# A nanobody against a mycobacterial Asp23/Gls24 family protein

## The starting design and how it sits

The binder is a 119-residue nanobody (VHH), and its target is an Asp23/Gls24 family envelope stress response protein from Mycobacterium, possibly just one domain of it.

Target sequence: MTDKGPGGEDEKFSRGSTVVHDRVAQRLAVQAALETEHVCPHSSGLDKITGKALPHAQLTVRGNRVRGDVKVAVQWPAPAVQVARNVQRNVVRALSGLAGFDVDDVDVTVAHVSRVSSRRVQ

Starting design: EVQLLESGGGLVQPGGSLRLSCAASGRLDIFKVLAWFRQAPGKERELVSEIIDGRYIFYADSVKGRFTISRDNSKNTLYLQMNSLKPEDTAVYYCNATRVIGGVPYSYWGQGTLVTVSS

Structure prediction before any mutation:
Amino acid sequence: MTDKGPGGEDEKFSRGSTVVHDRVAQRLAVQAALETEHVCPHSSGLDKITGKALPHAQLTVRGNRVRGDVKVAVQWPAPAVQVARNVQRNVVRALSGLAGFDVDDVDVTVAHVSRVSSRRVQ
Amino acid sequence: EVQLLESGGGLVQPGGSLRLSCAASGRLDIFKVLAWFRQAPGKERELVSEIIDGRYIFYADSVKGRFTISRDNSKNTLYLQMNSLKPEDTAVYYCNATRVIGGVPYSYWGQGTLVTVSS
């Protein structure tokens, strides 16, 4: 009686597709964030081990809709509010204008401000 | 095939206003990006304003506070309200729309409308 339900095989494929789409959306968002002026990569010792380095995207894809947040580090001095807006533009443009996702809510937070003069970064 | 036709350009004095329209031959809500670009003589085409995914609106720094992008889906028309116009706003203004089909972006351009701001 329940076996004629359409959900069994489709459910498995949908669940697998959702995980792959989350990773794609998150990778695109991190790449777009790093392309933004004043955004810099940042990690601490524990972040390197846990994979929570910045930029960090926590995005969920359901169907074609994407939502979540992106956390970035900015190199001081920088106008943090304007940098966050520029990151949001780049992320939304990559997700929607290049990849074709429907972007519901993507919030950008400046989670770290680097004040260290970066002699290693040219 | 989507066609875009701009209108509303013309000659205006500094401080004046114009409203540009871009009529689409089809539905606007199929486009992921709707935008206005402009190109001044001897310069590269530049983004003026865009609406991404129907809700994220961005402006070039040079026009923030003076220009407003909007759309009317019932008329399939994109607008650019331009206030406090300056001589440096003189350019041909282009409507641009992007849709994504099968993961491939397709971009459509209008032919442009000339805006001249001169004293």
């Amino acid at each position: 009686m329940t076996d004629k339900g359409p959900g069994g095989e489709d459910e498995k494929f949908s669940r697998g597709s959702t995980v792959v789409h989350d990773r794609v959306a998150q990778r695109l968002a991190v790449q777009a964030a790093l392309e933004t002026e004043h955004v810099c990569p940042h990690s601490s010792g524990l972040d390197k081990i846990t994979g929570k380095a910045l930029p960090h995207a926590q995005l969920t894809v359901r169907g074609n809709r994407v939502r979540g947040d992106v956390k970035v580090a900015v190199q001081w001095p920088a106008p943090a509010v304007q940098v966050a807006r520029n990151v949001q533009r780049n992320v939304v443009r990559a997700l929607s204008g290049l990849a074709g996702f429907d972007v519901d809510d993507v919030d950008v937070t400046v989670a770290h401000v680097s004040r260290v003069s970066s002699r290693r970064v040219q | 095939e989507v066609q875009l036709l701009e209108s509303g350009g013309g000659l205006v004095q500094p401080g004046g206003s114009l409203r540009l329209s871009c009529a689409a031959s089809g539905r606007l809500d199929i486009f992921k990006v709707l935008a206005w670009f402009r190109q001044a003589p001897g310069k590269e085409r530049e983004l003026v304003s865009e609406i991404i995914d129907g809700r994220y609106i961005f402006y070039a720094d040079s026009v923030k506070g003076r220009f407003t992008i909007s759309r009317d889906n019932s008329k399939n028309t994109l607008y650019l309200q331009m206030n406090s116009l300056k001589p440096e706003d003189t350019a041909v203004y282009y409507c641009n729309a992007t849709r994504v089909i099968g993961g491939v972006p397709y971009s459509y351009w209008g032919q442009g409308t000339l805006v001249t701001v001169s004293s």

Numbering is sequential along each chain and follows no antibody scheme. Every structure here is computed, and every outcome is inferred from those structures without any measurement.

The nanobody sits on a target helix and the loop that leads from it into a strand. Along the helix, binder E50 forms salt bridges with target R89 and R93, while binder I52 packs on V92 and R93. Binder F58 lies against R85 and R89, and the backbone of binder I57 hydrogen-bonds to R85.

Binder D53, R55 and Y56, also in CDR2, hydrogen-bond to the target backbone around V103 to V106. In CDR1, K32 pairs with target D102 and rests on S96 and G100, and in CDR3, V100 touches target G100. Each mutant is made from the running best and compared with it.

## CDR3

With T98->I/G103->R applied, binding to the target is predicted to be enhanced. Binder G103 only grazes target L98, whereas the arginine hydrogen-bonds to target N64 and the A99 backbone and packs on F101. Binder position 98 stays marginal, brushing target G97 before and both R93 and G97 after. Elsewhere, binder P105 settles on target L98 and binder R55 gains a bond to the target V103 backbone. The arginine's reach is a plausible source of the gain, though neither change is tested alone. This mutant becomes the running best.

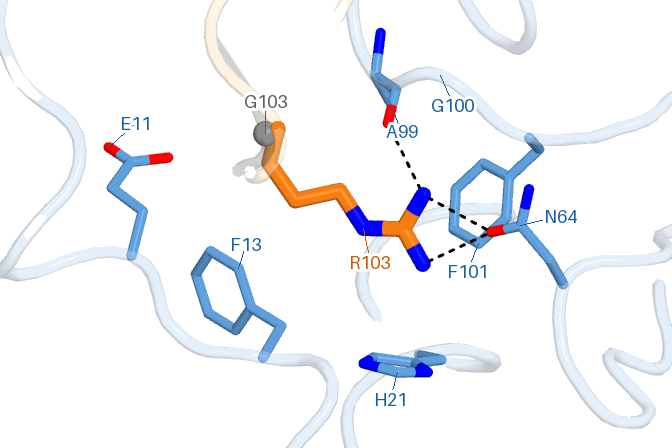
G103->R near target N64, A99 and F101, with the old binder laid onto the new pose, the old side chain gray, the new one orange and target residues blue. Dashes in these pictures mark polar contacts in a single prediction; only those that persist from model to model count as bonds in the text.

The binder with Y106->T is expected to roughly match the running best. Neither side chain makes lasting contact with the target, which probably explains the indifference. Binder R103 picks up packing on target A99, to no evident benefit, and Y106 stays.

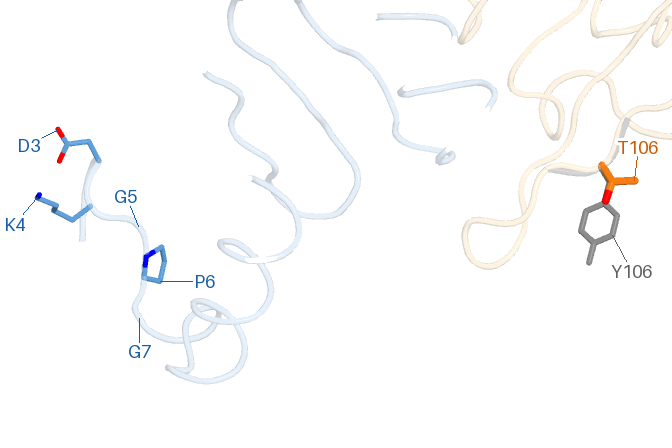
Y106->T, shown with target residues D3 to G7.

## CDR2 along the helix and loop

The D53->S variant is predicted to associate with the target more readily than the running best. The aspartate packs on target S96 and D102, placing two negative charges close together. Serine removes that pairing, keeps the hydrogen bond to the target V103 backbone, and adds a bond to S96 and packing on V103. Relief of repulsion and a well-placed hydroxyl likely outweigh the loss of binder R55's bond to the same V103 backbone. S53 is carried forward.

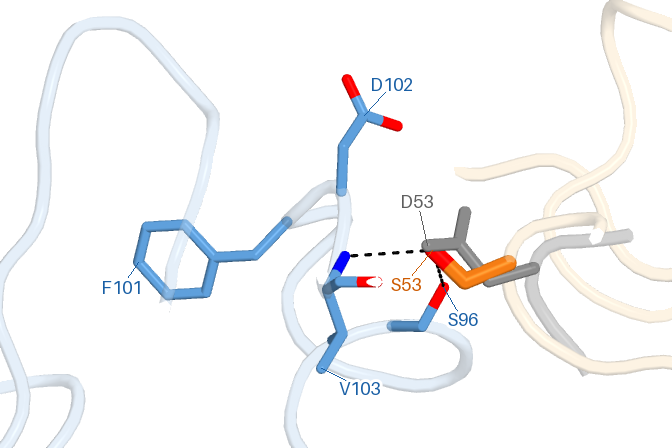
D53->S beside target S96, D102 and V103.

Carrying R55->H/Y56->F/V104->I, the modelled complex appears more stable than the running best. Histidine gives up the arginine's salt bridge with target D105, but keeps its packing and backbone bond at D104 and adds a bond to the V103 backbone. Phenylalanine loses the tyrosine's bonds to the target D104 and V106 backbone, while its packing extends from Q88, V92 and V103 to include D104 and D105. Binder position 104 has no steady contact either way. A closer fit may be worth more here than the lost polar contacts, but the credit cannot be divided. All three changes enter the running best.

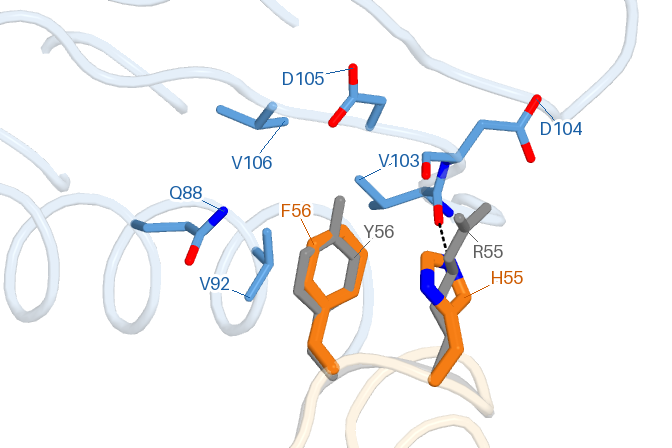
R55->H and Y56->F with target Q88, V92 and V103 to V106.

With E50->Y/S53->D applied, predicted binding is sharply reduced. The mutant has no reliable placement on the target, so its new contacts cannot be read. Tyrosine cannot reproduce the glutamate's salt bridges with target R89 and R93, and aspartate brings back a negative charge that would lie near target D102. Earlier designs dock with D53, which casts suspicion on the loss of E50 without isolating it. Both changes are dropped.

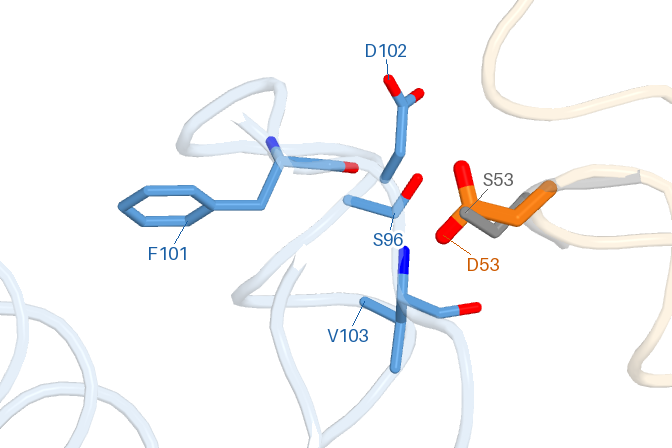
S53->D overlaid on the earlier pose, near target S96, D102 and V103.

The binder with H55->R/F56->L is predicted to underperform the running best by a wide margin. No dependable docking emerges. Leucine probably cannot cover the patch that F56 spans, from target Q88 and V92 across to D105. Arginine displaces the histidine that bonds to the target V103 and D104 backbone, but it is tolerated in earlier designs alongside Y56, so losing the ring at 56 is the likelier problem. H55 and F56 remain.

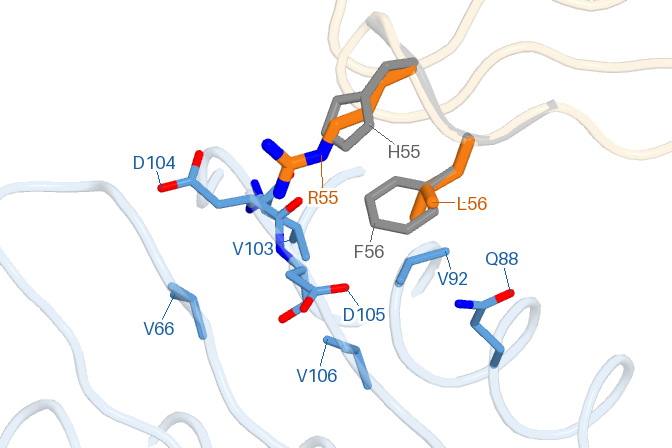
H55->R and F56->L overlaid on the earlier pose, with target Q88, V92 and V103 to V106.

The I52->L/S53->H variant is expected to associate far less readily than the running best. Its position on the target is uncertain. Leucine branches differently from the isoleucine that packs on target V92 and R93, and histidine is much bulkier than the serine between target S96 and V103. Either could spoil the fit, and neither is kept.

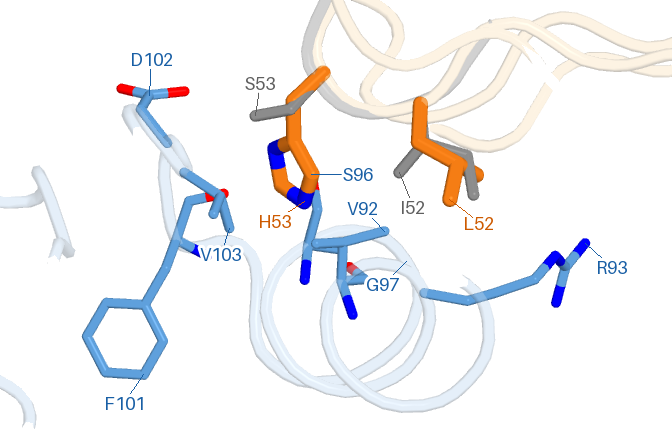
I52->L and S53->H overlaid on the earlier pose, near target V92, R93, S96 and V103.

## CDR3 and the contacts along the helix

Carrying I98->P, the computed complex appears much less stable than the running best. The isoleucine only brushes target R93 and G97, and proline makes no steady contact, a difference that seems too small to explain the result. However, binder V100 also loses its packing on target G100. Proline restricts the backbone and lacks an amide hydrogen, so it may distort CDR3 from its base. I98 stays.

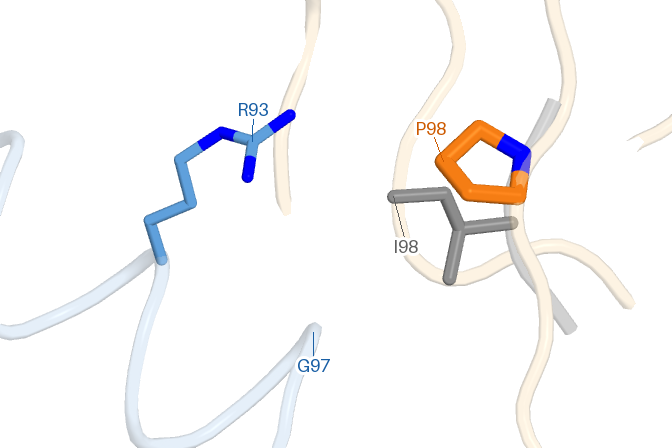
I98->P with target R93 and G97.

With E50->S/I52->K/F58->R applied, binding is predicted to be greatly reduced. No credible arrangement of the complex is found. The changes remove the salt bridges to target R89 and R93, along with hydrophobic side chains that by now both pack on V92. They also aim positive charges at a helix face bearing R85, R89 and R93, making repulsion a reasonable explanation. The mutant is discarded.

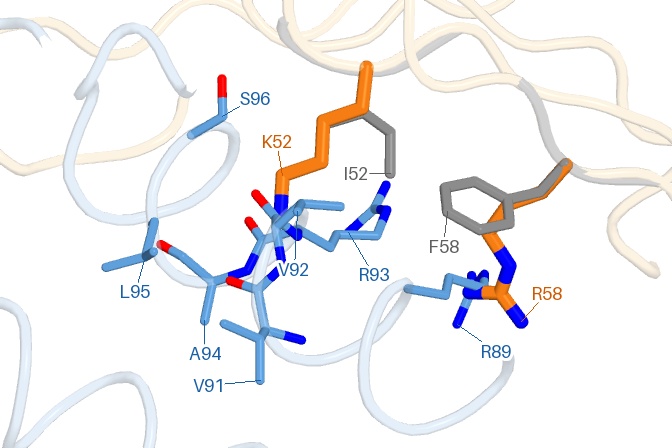
I52->K and F58->R overlaid on the earlier pose, near target R89, V92 and R93.

The binder with V100->Y/P105->L is expected to fall far short of the running best. The modelled binding position is unreliable. Binder V100 rests on target G100, where a tyrosine may be too large, while binder P105 now only skims target G97 and L98 and may matter more for loop shape. The two effects cannot be separated, and neither change is adopted.

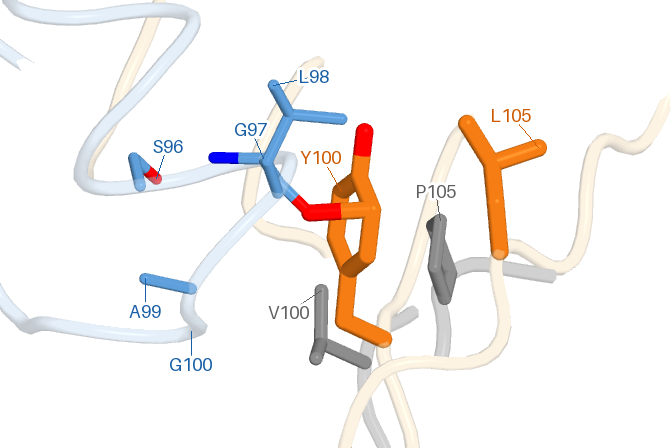
V100->Y and P105->L beside target S96 to G100.

The I52->T variant is predicted to associate much less readily than the running best. This change alone leaves the binder without a trustworthy pose. Threonine keeps the branching of isoleucine but is shorter and polar, so it probably covers target V92 and the aliphatic stem of R93 poorly. Together with the leucine and lysine mutants, this suggests that position 52 needs both hydrophobicity and a particular shape. I52 is retained.

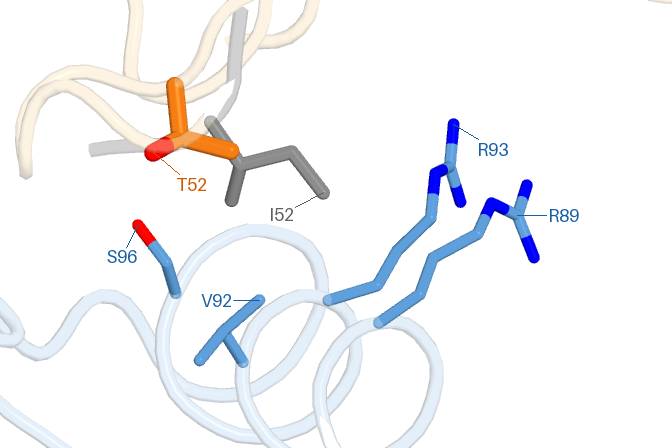
I52->T overlaid on the earlier pose, with target R89, V92, R93 and S96.

Carrying S53->G/P105->Y, the predicted complex appears far less stable than the running best. It does not settle into a convincing arrangement. Glycine lacks the hydroxyl that serine offers near target S96 and V103, and it may loosen CDR2. Tyrosine puts a large ring where proline lightly touches target G97 and L98. Either could be responsible, and the running best is unchanged.

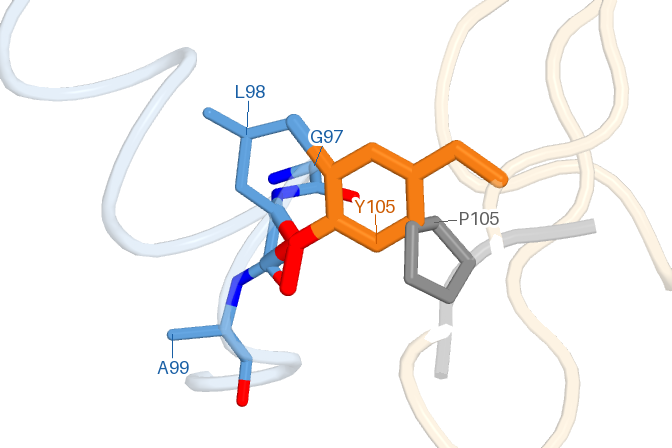
P105->Y beside target G97, L98 and A99.

With F58->N/I98->L applied, binding is expected to be strongly reduced. The docking is too uncertain to give new contacts. Asparagine is small and polar, a poor substitute for a ring lying across target R85, R89 and V92. That seems a greater loss than the faint contacts of binder I98, although an effect of leucine on CDR3 shape is possible. Both changes are set aside.

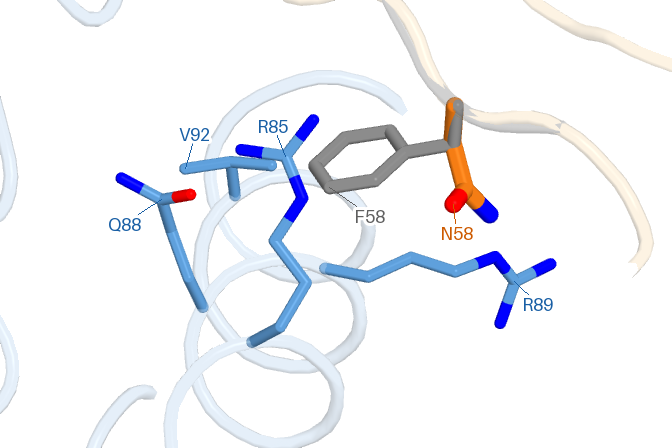
F58->N overlaid on the earlier pose, with target R85, Q88, R89 and V92.

## CDR1 and CDR2

The binder with K32->N/H55->Y is predicted to underperform the running best severely. Asparagine packs on target S96 and hydrogen-bonds to it, but loses the lysine's salt bridge with D102 and its contact with G100. Tyrosine merely grazes target D104, without the histidine's bonds to the V103 and D104 backbone. Binder S53 also loses its bond to target S96. The new contacts apparently cannot make up for a weaker hold along the loop, so K32 and H55 stay.

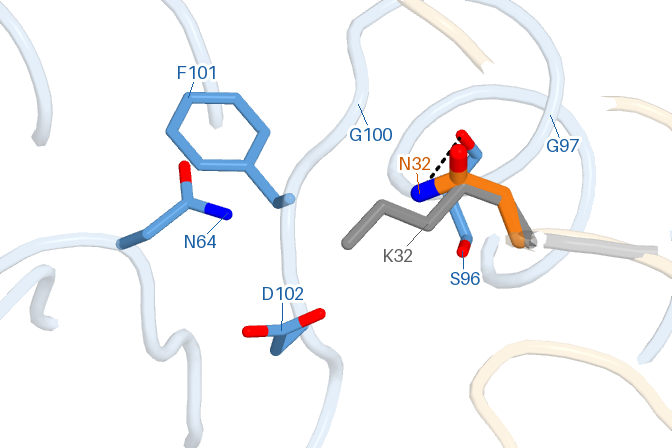
K32->N near target S96, G100 and D102.

The K32->H/F58->E variant is expected to associate far less readily than the running best. No well-supported pose results. Histidine is shorter than lysine and mostly uncharged, so it is unlikely to preserve the salt bridge with target D102. Glutamate might complement target R85 and R89, but it sacrifices the ring that packs on them and on V92. Neither change is carried forward.

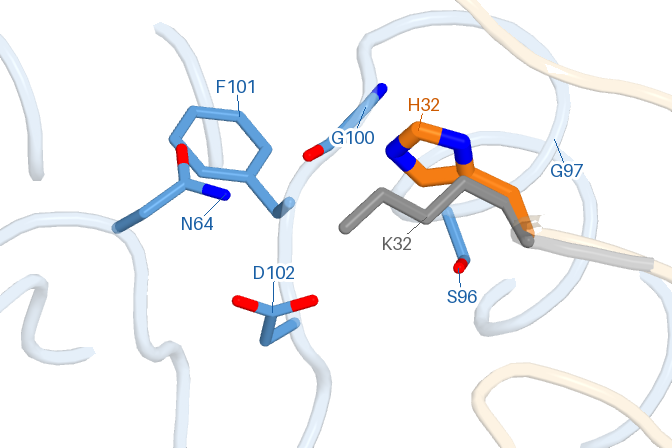
K32->H overlaid on the earlier pose, near target S96, G100 and D102.

Carrying S53->E/H55->R/F58->A, the modelled complex appears much less stable than the running best. The binder cannot be placed with confidence. Glutamate would return a negative charge to the neighborhood of target D102, arginine replaces the histidine on the target loop backbone, and alanine removes most of the surface that F58 lays on the helix. Any of these may contribute, and the mutant is dropped.

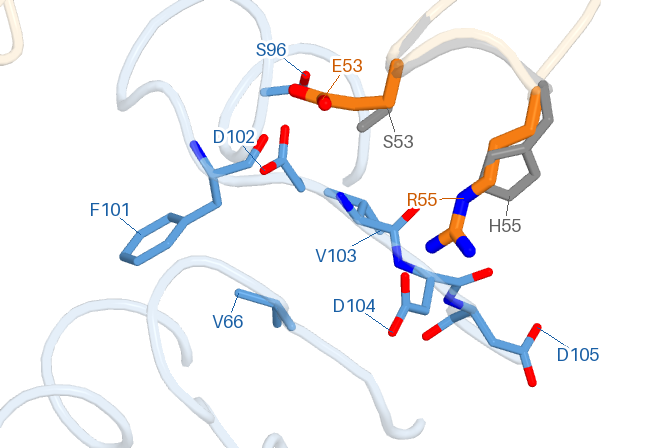
S53->E and H55->R overlaid on the earlier pose, with target S96 and F101 to D105.

## The overall best

The best design carries D53->S/R55->H/Y56->F/T98->I/G103->R/V104->I. It is predicted to bind far better than the starting design, and its interface is modelled with confidence.

Final design: EVQLLESGGGLVQPGGSLRLSCAASGRLDIFKVLAWFRQAPGKERELVSEIISGHFIFYADSVKGRFTISRDNSKNTLYLQMNSLKPEDTAVYYCNAIRVIGRIPYSYWGQGTLVTVSS

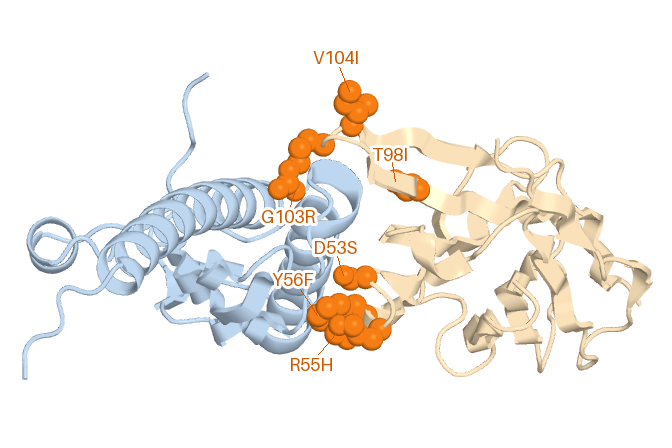
The whole final complex, with the target pale blue, the binder pale orange and side chains that differ from the start as orange spheres.

## What the target wants

On the target helix, the predictions favor an acid at binder position 50 facing R89 and R93, with isoleucine at 52 and aromatic rings at 56 and 58 gathered around V92.

Along the target loop, they favor lysine at binder position 32 to pair with D102, a small neutral hydrogen-bonding serine at 53, and histidine at 55 against the V103 and D104 backbone. In CDR3, the favored design has valine at 100 on target G100 and arginine at 103 reaching target A99 and F101. Binder positions 104 and 106 make no steady contact and seem more permissive.

Single changes give the firmest guidance: avoid aspartate at binder position 53, threonine at 52 and proline at 98. Less directly, the combined mutants argue against positive charges facing the helix arginines, giving up either salt-bridging residue, losing the rings at 56 or 58, and adding bulk at binder positions 53, 100 or 105.